# Substitutions in a minibinder against a 4Fe-4S protein

The target is a 4Fe-4S domain-containing protein from Caldimicrobium thiodismutans.

Target sequence: MKEKNFFLSLNKEALSERIKLEPAYCHIAKGCYLAEISFSDNLSSLLPYLKPQVKALYYEPENLLIFKWKRGDKFYKVSLKGETLKFGTVSDREEAREVFFELFDYLKELSLKFEIIEPDYKPVKRPQALIIYKYLPKTNCKECGEMTCLALAAKISMGEAEPENCPHLTEESLNELRSLLE

Starting binder: GGHKLTKKDLRELIKELKKRFNLGEIKDRDLFFAFQEFLDYTRDELEEILSGINEFEMRMYVREFIKFPQ

Computed backbone of the complex, before any changes:
């Protein structure tokens, strides 16, 4: 329960002043950042309790959890590793503060409920983009909205796109990709 | 045959890949995350795959992973 006492001792408004913004690569050319903030304590023991409460994209028990976070109509990618919380993409510092406040409040509430949560230690691994790429036509036709087929494969690997986004897959290739992604 | 890449091998390979694909502005730890699947290949297997991938394609691939905080 040390995480419970840890969050109760923190001032989220003061912490939010220490958010670091780093430029991200985005398809759109404006205000696109990854936000980072480090806590004063390692939060790896929290991860098995957080994992069943979120849609995990990648999970190494007690090391790294990457998950989606919905705020309004927008989804954010969030990672928690050691003492560091990262999330993105955000357009400016105000958006970063708002997302951080939601994440902080959620982590704080979670820490108060540890005794009623069954922890989950099952890893979540991303499918290999290079394997997905083998089934794509490699024409780079851009009809799926991606600049290249390899970029589509990477998105599928990270849970941001589906094989059906490519309009040129044979039914056989589509079925094989669906099987790989289960 | 050959052996699958170790983590040390991948860290060394990243130096080569940064030059080959013009990825020098991207931090090594972010490239390590993006290229983590390369650990499932031997050097020869990986080179056969990468020989068909140009700079633009690799840069777009890497960008998908580095938008993803780790």

All structures and binding effects here are computed predictions, not measurements.

## R63K+F65M+Q70W

Q: Imagine the starting binder with R63K+F65M+Q70W. How would its affinity compare?

A: Predicted affinity is higher. In the binder's last helix, K63 gives up arginine's contacts with target Y25 and C26, while M65 keeps target A154 and M158 but leaves R126. At the tail, W70 trades a backbone hydrogen bond to target K86 for packing against I66. Added nonpolar contact may help, though no substitution can be credited alone. This variant becomes the template, the design that further substitutions build on.

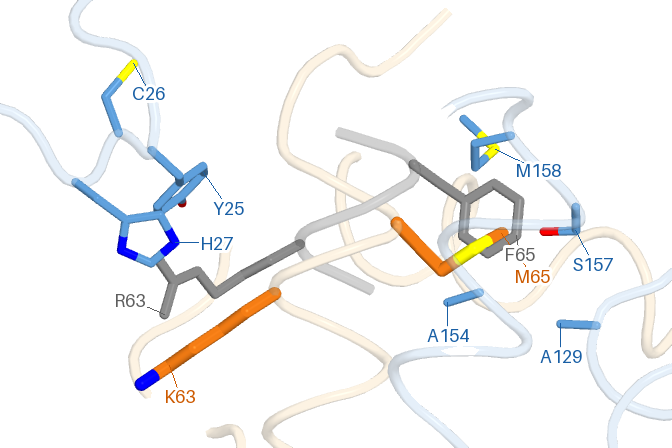
F65M and R63K near target Y25, C26, A154 and M158, with old side chains gray, new ones orange and target residues blue. Each close-up shows one of several predicted models, with close polar atoms joined by dashes; the description keeps to bonds found in a majority of the models.

## M60D+M65F+W70Q

Q: Would you expect M60D+M65F+W70Q to destabilise the complex?

A: Yes, the predicted complex is far less stable. F65 regains target R126, but D60 only grazes target M147, where methionine packed, and Q70 loses target I66. Replacing two hydrophobic side chains with polar ones plausibly contributes. The template stays.

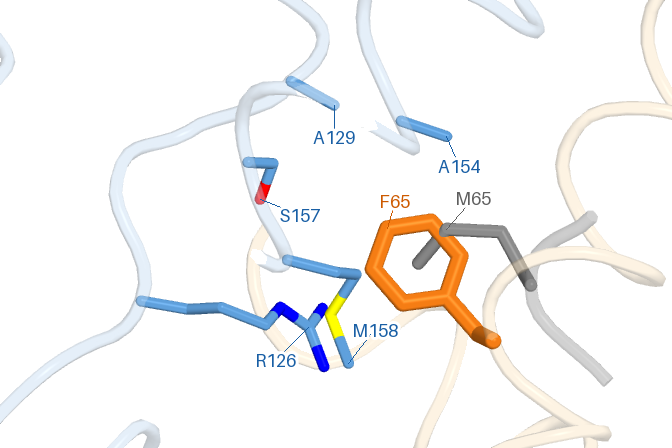
M65F near target R126, A154 and M158.

## K67E

Q: Does K67E improve binding, or is it a liability?

A: It is a predicted liability. Glutamate removes a like-charge pairing with target K155, yet makes only glancing contacts, and binder Y61 loses target A154. Relieving an apparent repulsion is not enough, and the template keeps K67.

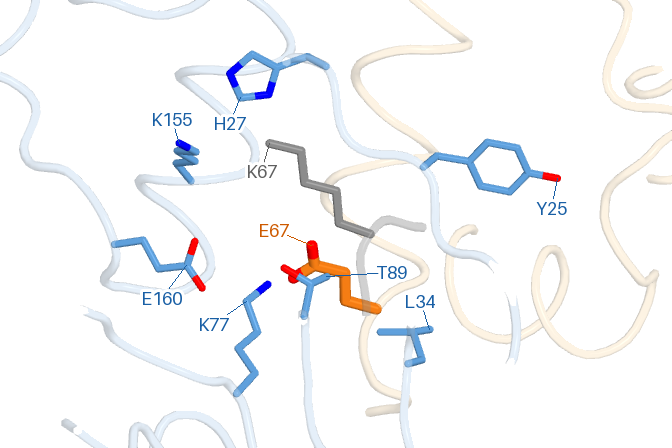
K67E near target L34, K77, T89 and K155.

## E64R

Q: If the template carries E64R, how does its affinity compare?

A: Predicted affinity is lower. Binder E64, in the last helix, packs against target A154 and K155, near the acidic E146 and E160. Arginine keeps A154 but brings positive charge beside K155, perhaps exchanging one repulsion for another. E64 stays.

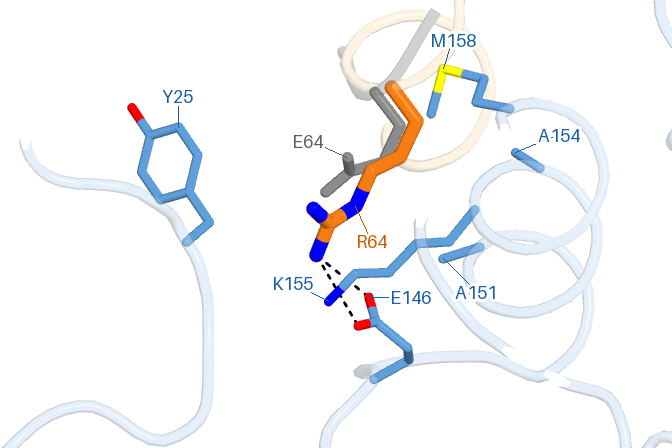
E64R near target E146, A154 and K155, with the old binder laid onto the new pose.

## F56L

Q: Is F56L likely to destabilise the complex?

A: No, predicted stability is about the same. Leucine, early in the last helix, keeps target T148 but loses M147, while binder K67 gains a salt bridge to target E160. The aromatic ring appears dispensable, but the template is unchanged.

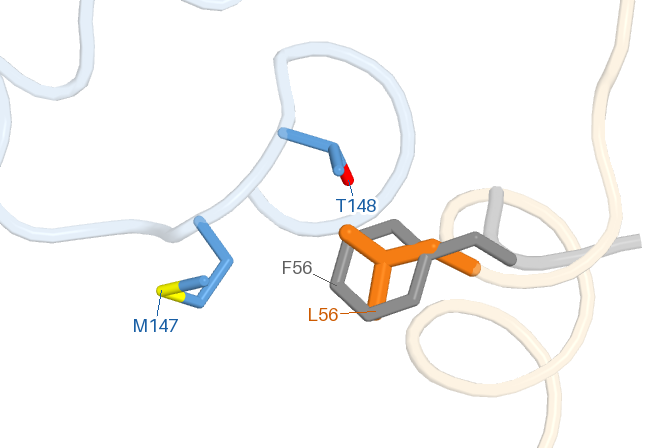
F56L beside target M147 and T148.

## D40N+F56E+E64K

Q: Does D40N+F56E+E64K help binding or hinder it?

A: It is predicted to hinder binding greatly. N40 loses aspartate's hydrogen bond to target Q128, and E56 scarcely reaches target M147. K64 forms a salt bridge with target E160, but binder Y61 loses target A129 and A154. The new ion pair apparently cannot offset these losses, and none of the substitutions is kept.

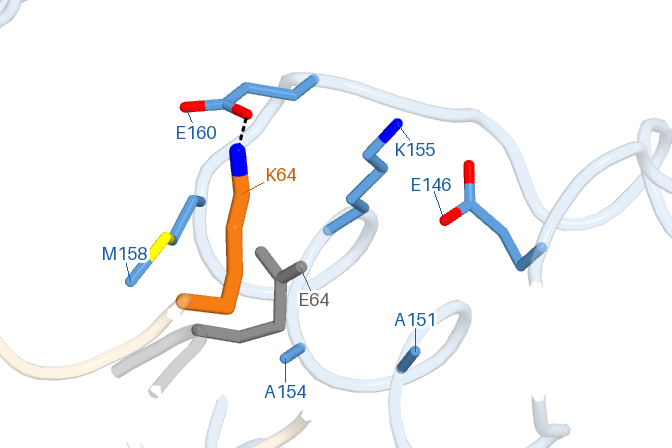
E64K near target A154, K155, M158 and E160.

## F38H+I53M+E64I

Q: Picture the template with F38H+I53M+E64I. What happens to affinity?

A: Predicted affinity is far lower, and no reliable bound arrangement emerges. In the template, F38 covers target L130, I53 meets target Y133 and L150, and E64 rests on target A154 and K155. Disturbing this packing may be responsible, but the new contacts cannot be judged. The template stands.

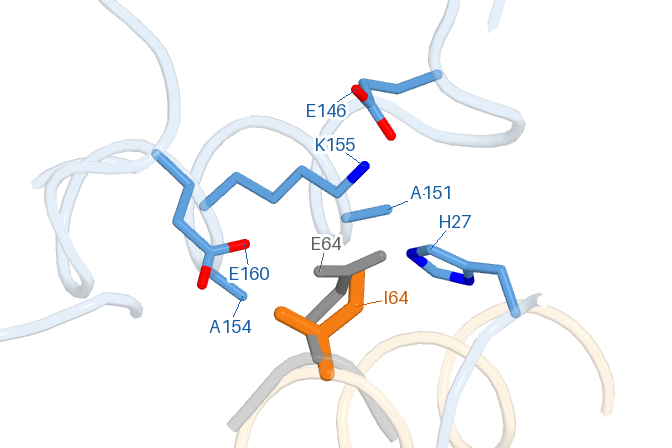
E64I near target E146, A154, K155 and E160.

## E57R

Q: Would you expect E57R to destabilise the complex?

A: Yes, severely, according to the prediction, which leaves the binder's placement uncertain. E57, in the last helix, hydrogen-bonds to target N140 and packs against T148. Arginine is longer and donates hydrogen bonds where glutamate accepts them, so it probably suits this site poorly. E57 stays.

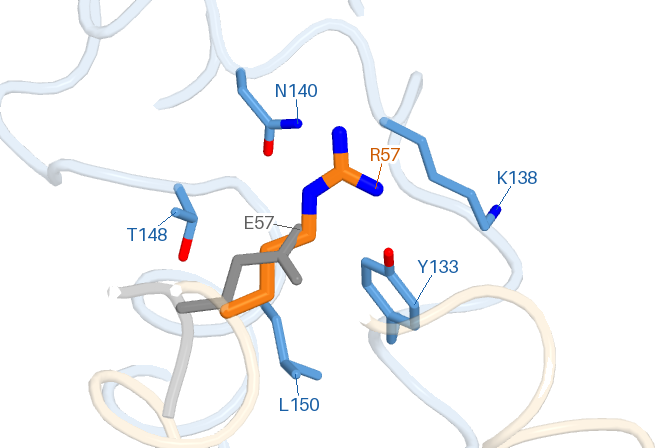
E57R near target N140 and T148.

## E37K

Q: Is E37K an improvement or a liability?

A: It is a large predicted liability. From the binder's second helix, E37 hydrogen-bonds to the backbone of target A129 and L130. A carboxylate can accept bonds from backbone NH groups, which lysine cannot do. K37 merely brushes target Q128 and S157, the binder shifts, and its F38 leaves target L130. The template keeps this likely anchor.

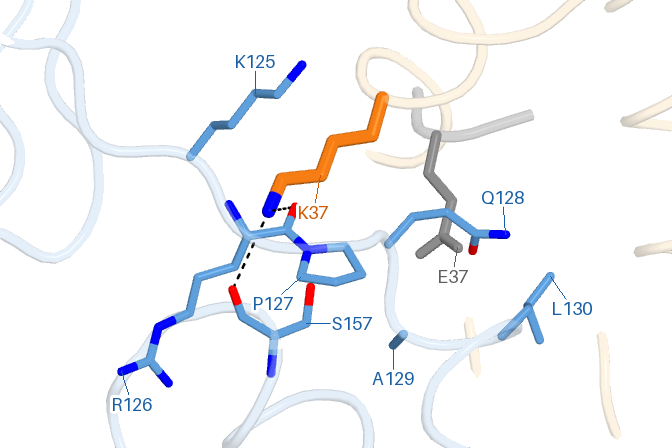
E37K near target Q128, A129, L130 and S157.

## F56M+E64N+P69V

Q: Imagine the template with F56M+E64N+P69V. How would affinity compare?

A: Predicted affinity is far lower. N64 gains a hydrogen bond to the backbone of target A151, but M56 hardly meets target M147. V69 loses proline's packing on target L34 and backbone bond to K86. A looser tail is one possible cause among the three changes. The template stays.

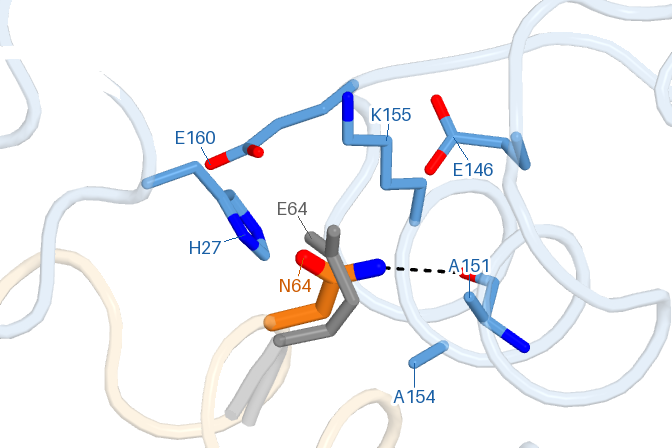
E64N near target A151, A154 and K155.

## E64D

Q: Should E64D make the complex less stable?

A: Yes, predicted stability falls. Aspartate keeps the charge and forms a salt bridge with target K155, but, being one carbon shorter, loses the packing against A154. With arginine also faring worse, glutamate's particular combination of reach and charge seems to matter. E64 remains.

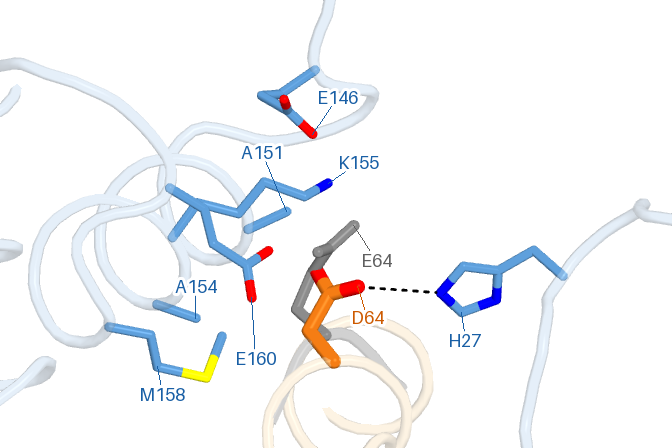
E64D near target A154, K155 and E160.

## E57Y

Q: Does E57Y improve binding, or is it a liability?

A: It is a large predicted liability. Tyrosine preserves the hydrogen bond to target N140 and the packing on T148, so local contacts do not explain the result, although distant binder F68 loses target L34 and K86. Like arginine, tyrosine is bulkier and lacks the negative charge, and either difference could matter. E57 is retained.

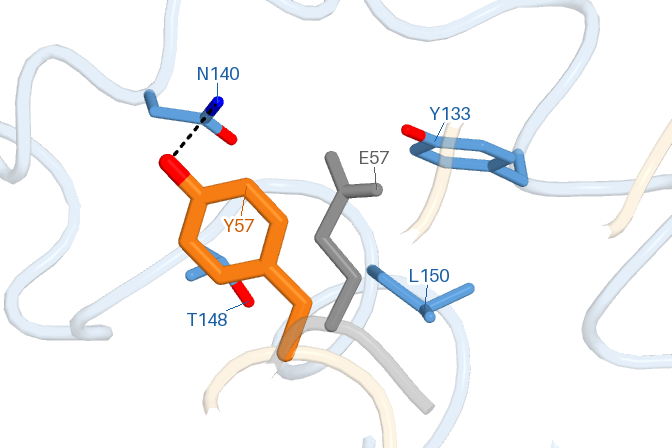
E57Y near target N140 and T148.

## Y41F+M60D+W70Q

Q: How would Y41F+M60D+W70Q change the template's affinity?

A: Predicted affinity is lower. In a binder loop, F41 packs against target Q128, L130 and I131 but lacks the hydroxyl to hydrogen-bond with Q128. D60 trades target M147 for A151, and Q70 trades target I66 for a backbone bond to K86. M60D and W70Q have now fared poorly together twice, though neither is isolated. The template stays.

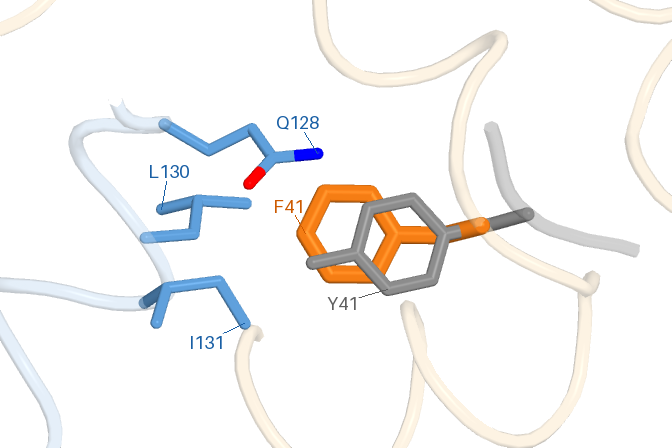
Y41F beside target Q128, L130 and I131.

## P69Y

Q: Would you expect P69Y to destabilise the complex?

A: Yes, the complex is predicted to be less stable. Tyrosine packs against and hydrogen-bonds to target R126, abandoning L34 and K86, and neighbouring binder F68 also leaves L34. Proline's rigid ring may hold the tail against the target's strands. P69 stays.

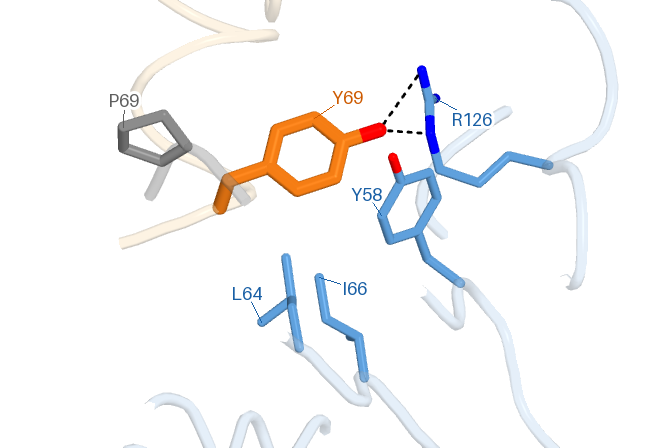
P69Y near target I66 and R126, with the old binder laid onto the new pose.

## F56V

Q: Does F56V improve binding, or is it a liability?

A: It is predicted to improve binding. Valine loses target M147 and only skims T148, so its own contacts do not explain the gain. Elsewhere, binder W70 adds packing against target Y58 and R126, which may help. Binder K67 also pairs with target E160, but that bridge appears in neutral and poorer variants too. This variant becomes the template.

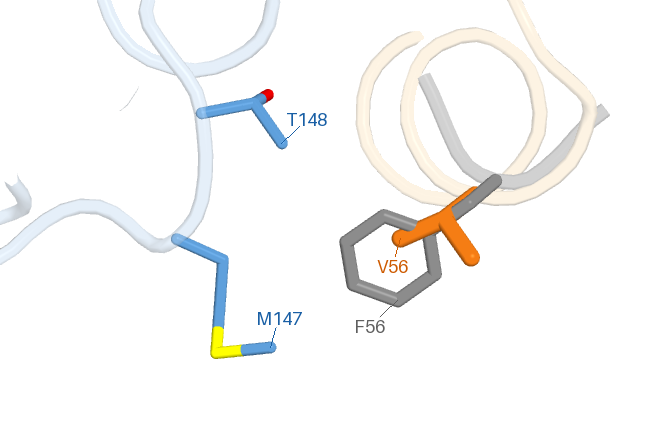
F56V beside target M147 and T148.

## What the target wants from a binder

The best design carries F56V+R63K+F65M+Q70W. It is predicted to bind far better than the starting binder, with a confidently modelled interface.

Final binder: GGHKLTKKDLRELIKELKKRFNLGEIKDRDLFFAFQEFLDYTRDELEEILSGINEVEMRMYVKEMIKFPW

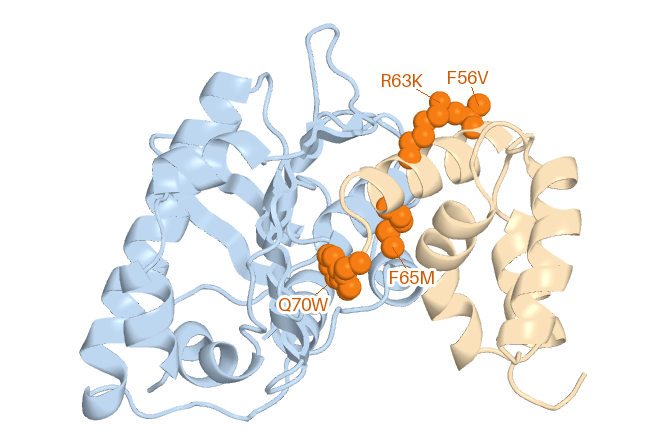
The final complex, with the target pale blue, the binder pale orange and side chains differing from the start as orange spheres.

The predictions most clearly favor glutamate at three binder positions: E37 against the backbone of target A129 and L130, E57 at target N140, and E64 against target A154 and K155. Nonpolar packing surrounds them, though its parts are not tested singly. Binder F38, Y41 and I49 cover target L130, while I53, M60, Y61 and M65 meet the surface formed by target M147, L150, A154 and M158.

In the tail, the predictions favor a rigid P69 between large aromatics, with F68 on the target's strands and W70 against target Y58, I66, R126 and M158. Position 56 does best with a small valine, and position 67 prefers lysine to glutamate.

They argue against reversing the charge at binder 37, 57, 64 or 67, shortening E64, placing tyrosine at 57 or 69, and making both 60 and 70 polar. A new salt bridge or hydrogen bond alone is a poor guide to predicted improvement here.